The target is the putative damage-inducible protein DinB from Gammaproteobacteria.

Target sequence: MKNLFQYKAWANAELLYCMALISKEQFPEQWTTAIRLLNHTLVVDKIFIAHIQQLKPEYTASNTPETPTLKALGESINETDNWLIQYVAGLNSDLLDKELCFRFTDGDNGRMSLSEILNHLLIHGAYHRGNIGMVLTACGIERPRDIFTRFLHAEEPGRRLNF

Starting binder sequence: SYHELLKGFSNEEMVAYIKKALREIMKAQGKSQEDIEDMQAIVDIMANPGMYDRAIKALEETDNM

Folding the sequences together gives this model.
């Protein structure tokens, strides 16, 4: 599980770089779409982190009214991804089956194990990064190769040698 | 290569070099000031969890555009 959150952080950094290449002058609508999609993933991450900590989430909706700057968004994503990496690194595996009860922002009741919550953050993040990749293509930018095996090879170049 | 050029730089010196080089490259490419500042922020973001190899790669990729 630790490698998957390191991959998530790596994929977000790749995506942020590609988003910085968008010409805001030529593609203002695509820019806003990409920023707001990525901000949505951050808001969802922070809502579930609050549930994990048994705290009240700071958000009452799944996105913010305001569109953040790339700088502010990227700084918050870095902070959140680092928190998740450290949390999972220190997590006792016996806690993964612990169930958490909470309320979704739409008012529905939620009941998920800790492992299900953590898997949701990985899957939900990957889903929306894929959507942002299509927005990048519409801006004439080569989308990042957001693939877990690419991450593994980048982090450990020798892993495929001499087996 | 930028890896060889930056060999022996402290992390702070490396980040400063990458940011300066990117500003010059992107200005020559005709990028807007706003787009240049976004890239400056991305390099700072990469440096904050210590993704220095990725920051060097960002310089290389942008220079090859």
């Amino acid at each position: 599980m630790k490698n998957l959150f390191q991959y998530k952080a790596w994929a977000n950094a790749e995506l942020l770089y590609c988003m910085a290449l968008i010409s805001k002058e030529q593609f203002p609508e695509q820019w806003t779409t990409a920023i707001r999609l990525l901000n949505h993933t951050l808001v969802v991450d922070k809502i579930f982190i609050a549930h994990i900590q048994q705290l009240k989430p700071e958000y009452t909706a799944s996105n913010t009214p305001e569109t953040p700057t790339l700088k502010a968004l990227g700084e918050s994503i870095n902070e959140t991804d680092n928190w998740l990496i450290q949390y999972v690194a220190g997590l006792n595996s016996d806690l993964l089956d612990k169930e958490l009860c909470f309320r979704f922002t739409d008012g529905d009741n939620g009941r998920m194990s800790l492992s299900e919550i953590l898997n949701h953050l990985l899957i939900h993040g990957a889903y929306h990064r894929g959507n942002i990749g299509m927005v990048l293509t519409a801006c004439g930018i080569e989308r990042p190769r957001d693939i877990f095996t690419r991450f593994l090879h980048a982090e450990e170049p020798g892993r495929r040698l001499n087996f | 290569s930028y890896h060889e050029l930056l060999k022996g730089f402290s992390n702070e010196e490396m980040v400063a070099y990458i940011k300066k080089a990117l500003r010059e490259i992107m200005k020559a490419q005709g990028k807007s000031q706003e787009d240049i500042e976004d890239m400056q922020a991305i390099v700072d973001i990469m440096a904050n969890p210590g993704m220095y190899d990725r920051a060097i790669k960002a310089l290389e990729e942008t220079d090859n555009m």

All structures and outcomes described here come from computation, and none reflects a measured affinity.

The first variant carries A58K in helix 4 of the binder, where Ala58 lies against target Tyr17 and forms a backbone hydrogen bond with it. The predicted effect on target engagement is a large reduction relative to the template, the best design so far and here the starting sequence. Lys58 keeps both interactions and adds a salt bridge to target Glu14. A long side chain is probably hard to accommodate so close to the tyrosine, even with a favorable charge. The mutation is dropped.

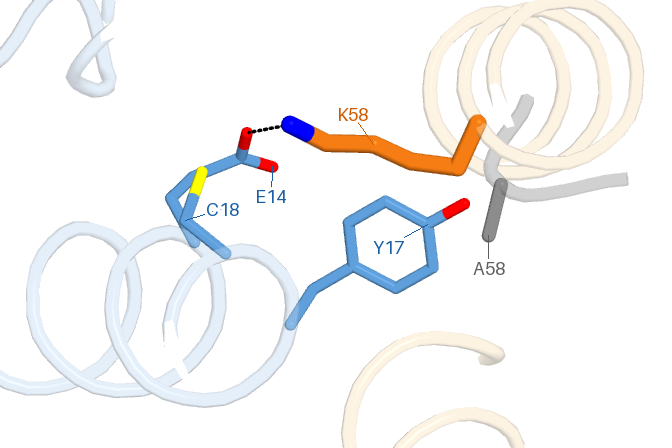
A58K beside target Glu14, Tyr17 and Cys18, with the old side chain in gray, the new one in orange and target residues in blue. Only one of the repeated predictions is pictured each time, with dashes for its possible hydrogen bonds; the description keeps to bonds found in a majority of the models.

I42V/T62V alters two binder helices. Ile42 in helix 3 contacts target Leu16, Tyr17 and Leu70, while Thr62 in helix 4 hydrogen-bonds to that same tyrosine. This variant is predicted to bind far more strongly than the template, and replaces it. Val42 retains Leu16 and Tyr17 but no longer reaches Leu70, and Val62 only grazes the tyrosine. Binder Glu61 takes over the hydrogen bond, and binder Ile45 gains contact with target Leu16. The exchange of polar partners may suit the tyrosine hydroxyl, but this variant alone cannot apportion the credit.

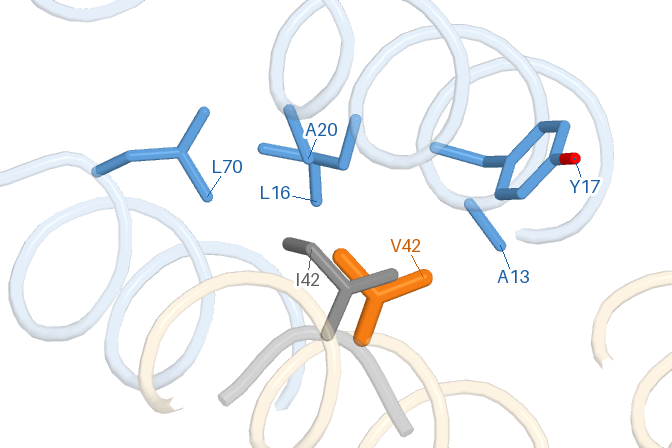
I42V among target Ala13, Leu16, Tyr17, Ala20 and Leu70.

K20A shortens a lysine in binder helix 2 that has no lasting contact with the target. The mutation is predicted to leave binding essentially as it is. The alanine makes no steady contact either, as befits a position outside the interface. The template keeps its lysine.

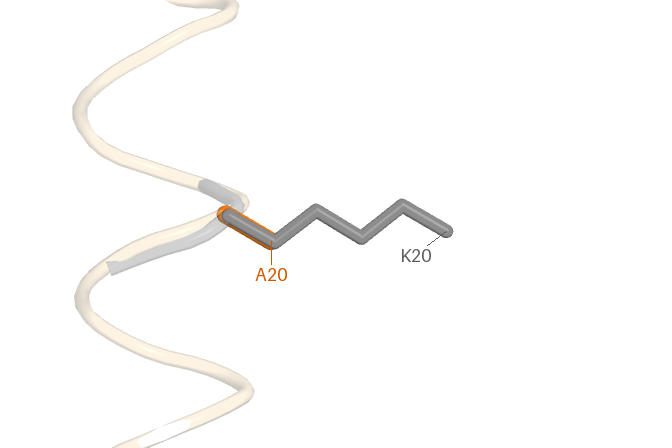
K20A, with no target residue near enough to be drawn.

A58E puts an acidic side chain in place of the binder alanine that rests on target Tyr17. The resulting complex is predicted to be far less tight than the template's. The variant cannot be placed on the target with confidence, so its contacts are unknown. Repulsion from target Glu14 is conceivable, but since both charges fare badly here, size is the simpler explanation. Ala58 stays.

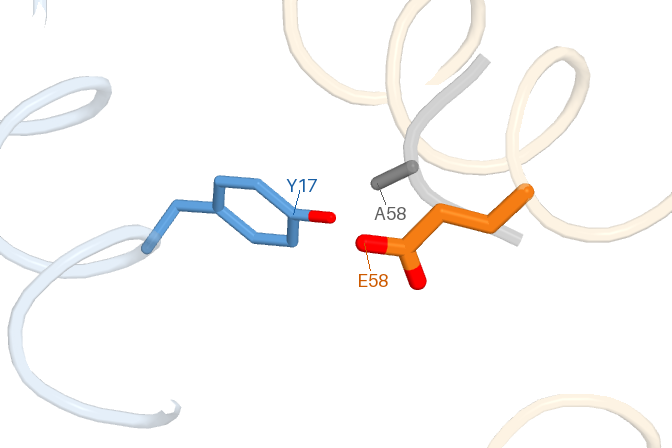
A58E near target Tyr17, with the variant superimposed on the earlier design's pose.

R54Q removes a positive charge from binder helix 4, where Arg54 lies along target Glu14 and Tyr17 and forms a salt bridge with the glutamate. Predicted engagement falls relative to the template. Gln54 merely brushes target Trp10, Glu14 and Ala154. Shorter and neutral, it apparently replaces neither the ion pair nor the packing of the arginine, which is retained.

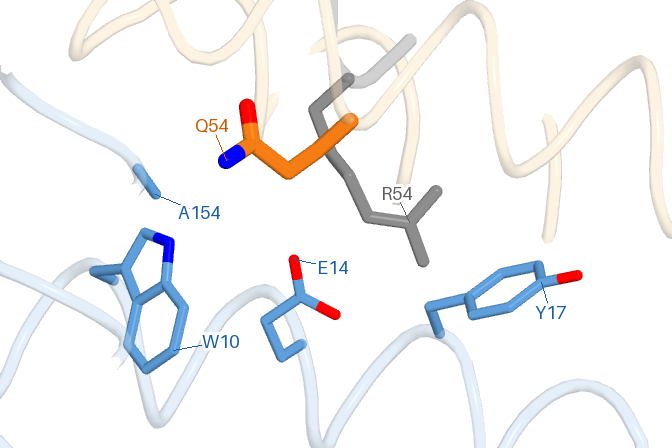
R54Q with target Trp10, Glu14, Tyr17 and Ala154.

E61I makes a polar position in helix 4 hydrophobic. Binder Glu61 both leans on target Tyr17 and hydrogen-bonds to it. The variant is expected to bind far less strongly than the template and is set aside. Ile61 still touches the tyrosine but cannot accept a hydrogen bond. Binder Met39 gains target Ala20, while binder Ile45 and Met65 lose target Leu16 and Leu21, respectively. With valine already at binder position 62, the tyrosine hydroxyl probably lacks a polar partner.

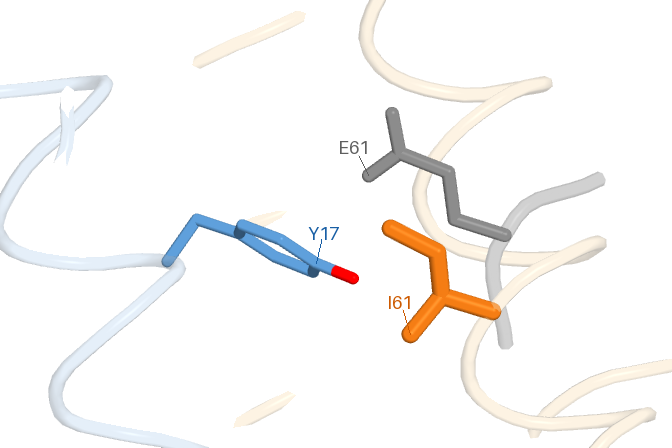
E61I next to target Tyr17.

E34T/I45L changes two residues in binder helix 3. Glu34 forms a salt bridge with target Lys24, and Ile45 sits against target Leu16, Gly74 and Asn78. Together the mutations are predicted to weaken binding, and neither is kept. Thr34 scarcely reaches the lysine, and Leu45 shifts to target Gly74 and Glu75. Binder Asp35 and Met39 add contacts with target Lys24 and Ala20, respectively, but binder Met51 loses target Trp10 and Ala13. The different branching of leucine may reseat the helix, although the two effects are not separated.

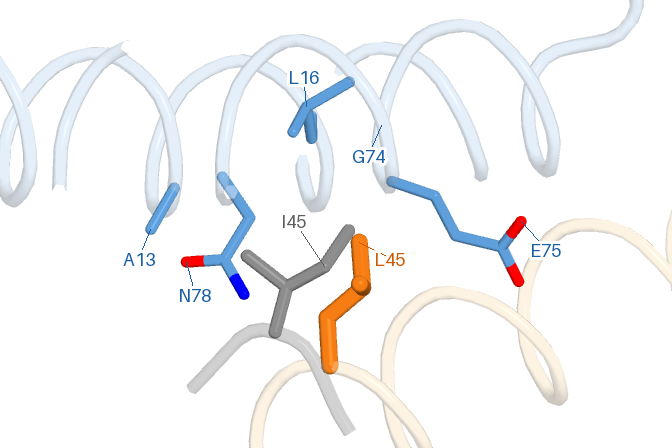
I45L among target Ala13, Leu16, Gly74, Glu75 and Asn78.

P49L lies late in binder helix 3, where Pro49 makes only glancing contact with target Asn78 and Asn82. The modelled complex is tighter than the template's, and this variant becomes the new template. Leu49 reaches target Ala9, and binder Asn48 gains a hydrogen bond to target Asn82, although binder Ile45 loses target Leu16. Proline restricts the backbone and lacks an amide hydrogen, so its removal may let this end of the helix settle more favorably.

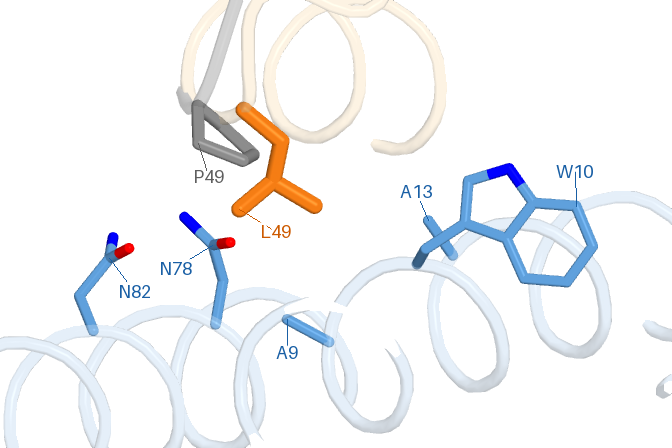
P49L with target Ala9, Trp10, Ala13, Asn78 and Asn82.

V42I restores the original residue at a binder position where valine contacts target Leu16 and Tyr17. Predicted engagement is comparable to that of the template, which keeps Val42. Isoleucine touches the same pair. Binder Arg54 gains contact with the tyrosine, while binder Asp38 loses its salt bridge to target Lys24 and binder Met39 loses target Leu21. Since either branched residue serves, the earlier gain from I42V/T62V probably owes more to T62V.

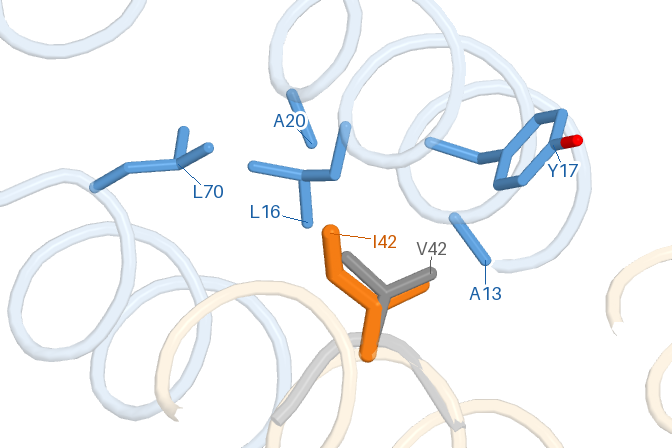
V42I among target Ala13, Leu16, Tyr17, Ala20 and Leu70.

E34D/L49I makes conservative changes toward both ends of binder helix 3, at the glutamate paired with target Lys24 and the leucine touching target Ala9. The variant is predicted to bind about as strongly as the template and is not adopted. Asp34 hardly meets the lysine, Ile49 preserves the alanine contact, and binder Met51 adds one with target Glu14. Neither position seems to demand an exact shape.

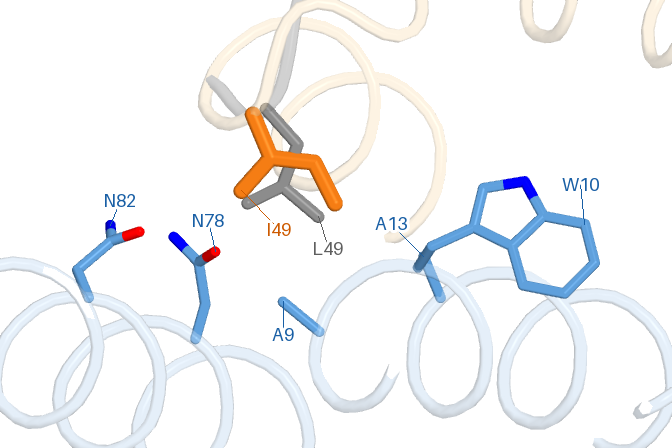
L49I with target Ala9, Trp10, Ala13, Asn78 and Asn82.

M46F introduces a ring into binder helix 3, where Met46 rests against target Tyr17. The mutation leaves computed binding much as it is. Phe46 contacts both the tyrosine and target Ala13, which binder Ile45 now also reaches and binder Met51 gives up. Hydrophobic contact appears to be redistributed with little net benefit, and Met46 remains.

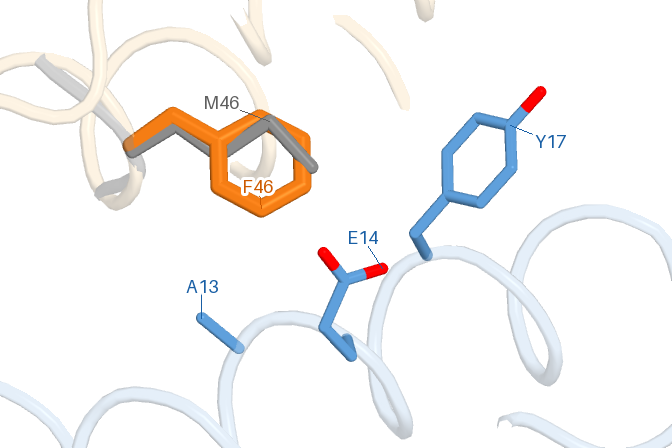
M46F beside target Ala13, Glu14 and Tyr17.

A58F offers target Tyr17 an aromatic neighbor in place of the binder's alanine. This complex is predicted to be less tight than the template's, so the mutation is not retained. Phe58 spreads across target Tyr17, Ala20 and Leu21, and binder Met51, Arg54 and Lys57 gain contacts. However, binder Met39 loses the tyrosine and leucine, and binder Asp38 loses its salt bridge to target Lys24. The ring seems to compete with helix 3 for the same surface, consistent with a need for a small residue here.

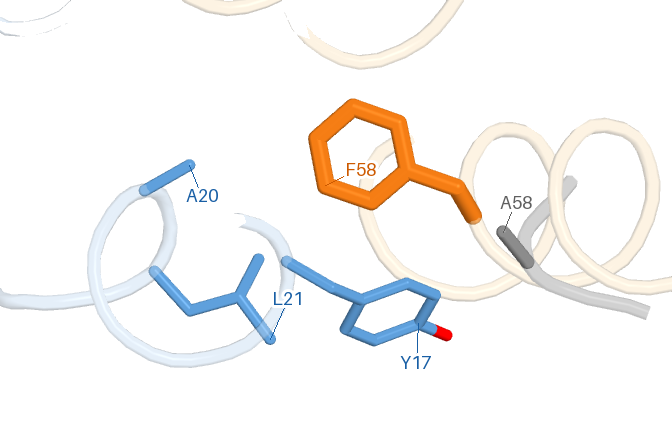
A58F against target Tyr17, Ala20 and Leu21.

M65Q changes the binder's last residue, a loop methionine that touches target Leu21. Its predicted effect on engagement is negligible. Gln65 only skims the leucine, while binder Arg54 picks up contact with target Tyr17. A hydrophobic contact made from a chain end, which is often mobile, probably contributes little. The template is unchanged.

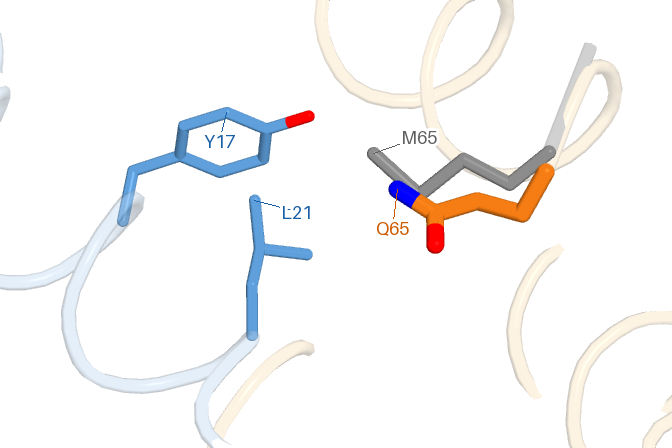
M65Q near target Tyr17 and Leu21.

D35Y/M51V alters binder Asp35 in helix 3, which forms a salt bridge with target Lys24, and binder Met51, which extends from a loop onto target Trp10 and Ala13. The variant is predicted to bind far less strongly than the template and is discarded. No reliable binding geometry emerges for it. Losing the charge, adding a bulky ring or shortening the hydrophobic side chain could each be responsible, and the result does not distinguish among them.

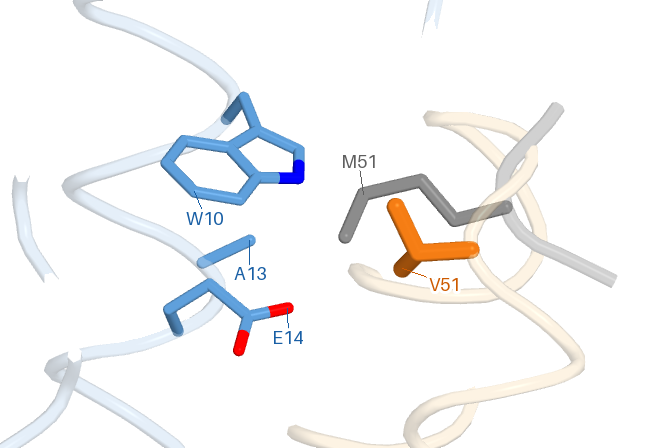
M51V with target Trp10, Ala13 and Glu14.

E34M/E37D replaces two glutamates in binder helix 3, the first paired with target Lys24 and the second only just reaching target Lys71. The mutations are expected to leave binding about the same, and are not carried forward. Met34 lies against Lys24 without an ion pair, and Asp37 remains marginal. Binder Arg54 gains target Tyr17, and binder Met39 loses target Leu21. The charge at position 34 may be dispensable because binder Asp35 and Asp38 also pair with Lys24.

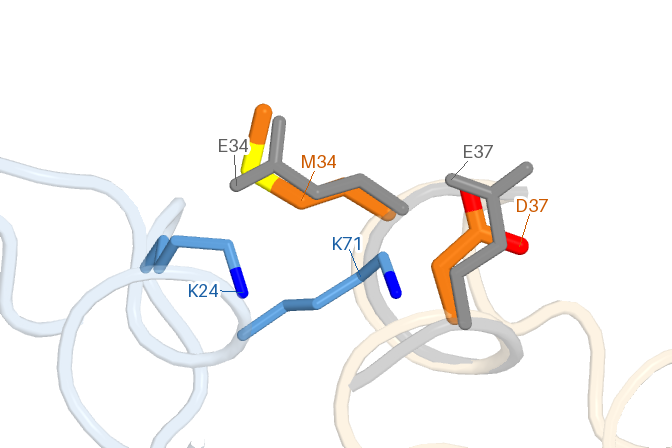
E34M/E37D with target Lys24 and Lys71.

L49Q places a polar side chain where binder Leu49 contacts target Ala9. The complex is predicted to be about as tight as that of the template, which keeps its leucine. Gln49 instead hydrogen-bonds to target Asn78 and Asn82, and binder Met51 and Arg54 add contacts with target Glu14 and Tyr17, respectively. That such different side chains serve equally suggests that P49L helps mainly by removing proline.

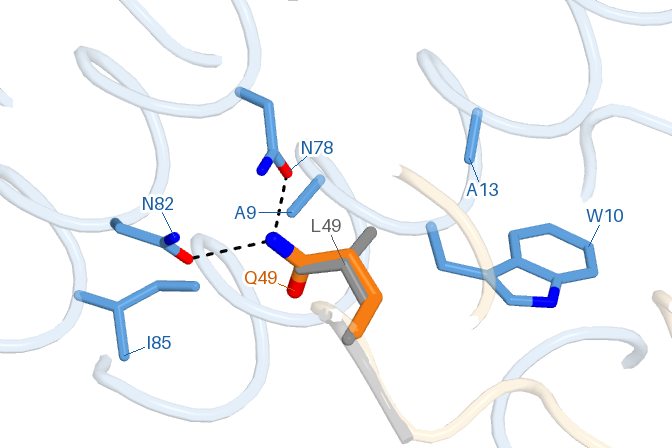
L49Q among target Ala9, Trp10, Ala13, Asn78, Asn82 and Ile85.

E34D, now on its own, shortens the binder glutamate that forms a salt bridge with target Lys24. Predicted engagement matches the template's closely, and Glu34 stays. The aspartate makes only slight contact with the lysine, again implying that this bridge is expendable. By inference, I45L is the likelier source of the loss seen with E34T/I45L.

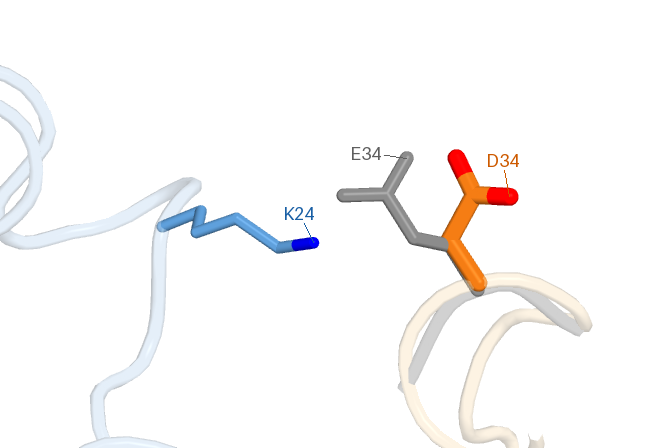
E34D beside target Lys24.

N48S trims an asparagine in binder helix 3 that hydrogen-bonds to target Asn78 and Asn82. The variant is predicted to bind about as strongly as the template and is not taken up. Ser48 keeps the bond to Asn78 alone, and binder Arg54 gains contact with target Tyr17. The bond to Asn82 therefore seems to add little, perhaps because water can satisfy that amide equally well.

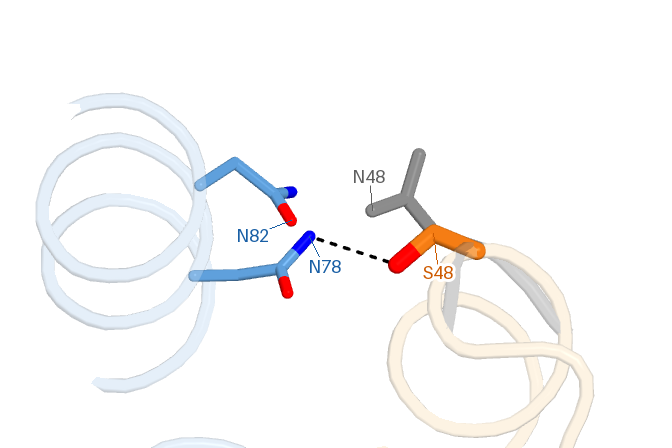
N48S with target Asn78 and Asn82.

N48D/D63E puts a charge on the binder residue that bridges target Asn78 and Asn82, and lengthens Asp63 in binder helix 4, which has no persistent target contact. The pair is predicted to leave binding largely unaffected, and the template stands. Asp48 bonds to both asparagines, presumably accepting hydrogen bonds from their amides, while Glu63 stays out of the interface.

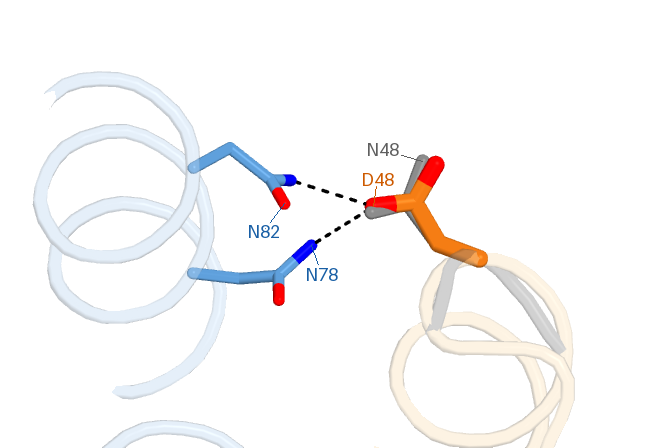
N48D with target Asn78 and Asn82.

The best design overall carries I42V/P49L/T62V. Its interface is modelled with confidence, and it is predicted to bind far more strongly than the starting binder.

Final binder sequence: SYHELLKGFSNEEMVAYIKKALREIMKAQGKSQEDIEDMQAVVDIMANLGMYDRAIKALEEVDNM

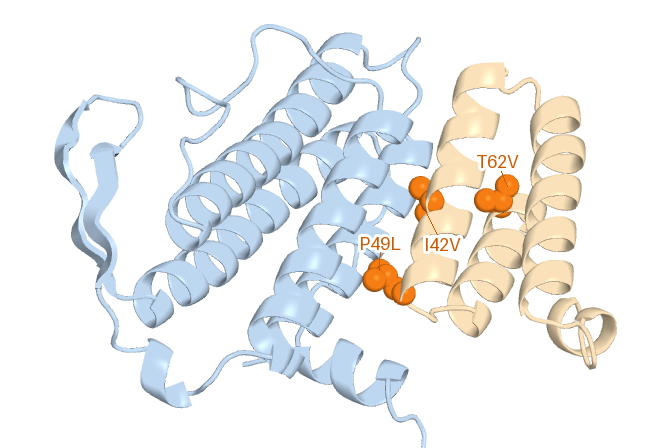
The whole final complex, with the target in pale blue, the binder in pale orange and side chains that differ from the start as orange spheres.

The predictions favor a binder built around target Tyr17. Binder Met39, Val42 and Met46 supply hydrophobic contact from helix 3, with isoleucine tolerated at 42 and phenylalanine at 46. From helix 4, they favor a small alanine at 58, a hydrogen-bonding glutamate at 61, probably valine over threonine at 62, and arginine at 54 to pair with target Glu14. Long or bulky residues at 58, a hydrophobic residue at 61 and glutamine at 54 are best avoided.

Farther out, the predictions favor replacing proline at binder position 49, where hydrophobic and polar side chains both serve, and accept several small polar residues at 48, facing target Asn78. Binder Ile45, Met51 and Asp35, which pairs with target Lys24 alongside Asp38, are prudent to keep, although the evidence for each comes only from double mutations. Binder positions 20, 34, 37, 63 and 65 accept the changes tried with no predicted gain. Across the site, the predictions favor side chains that fit the available space and satisfy key polar groups over those that simply add contacts.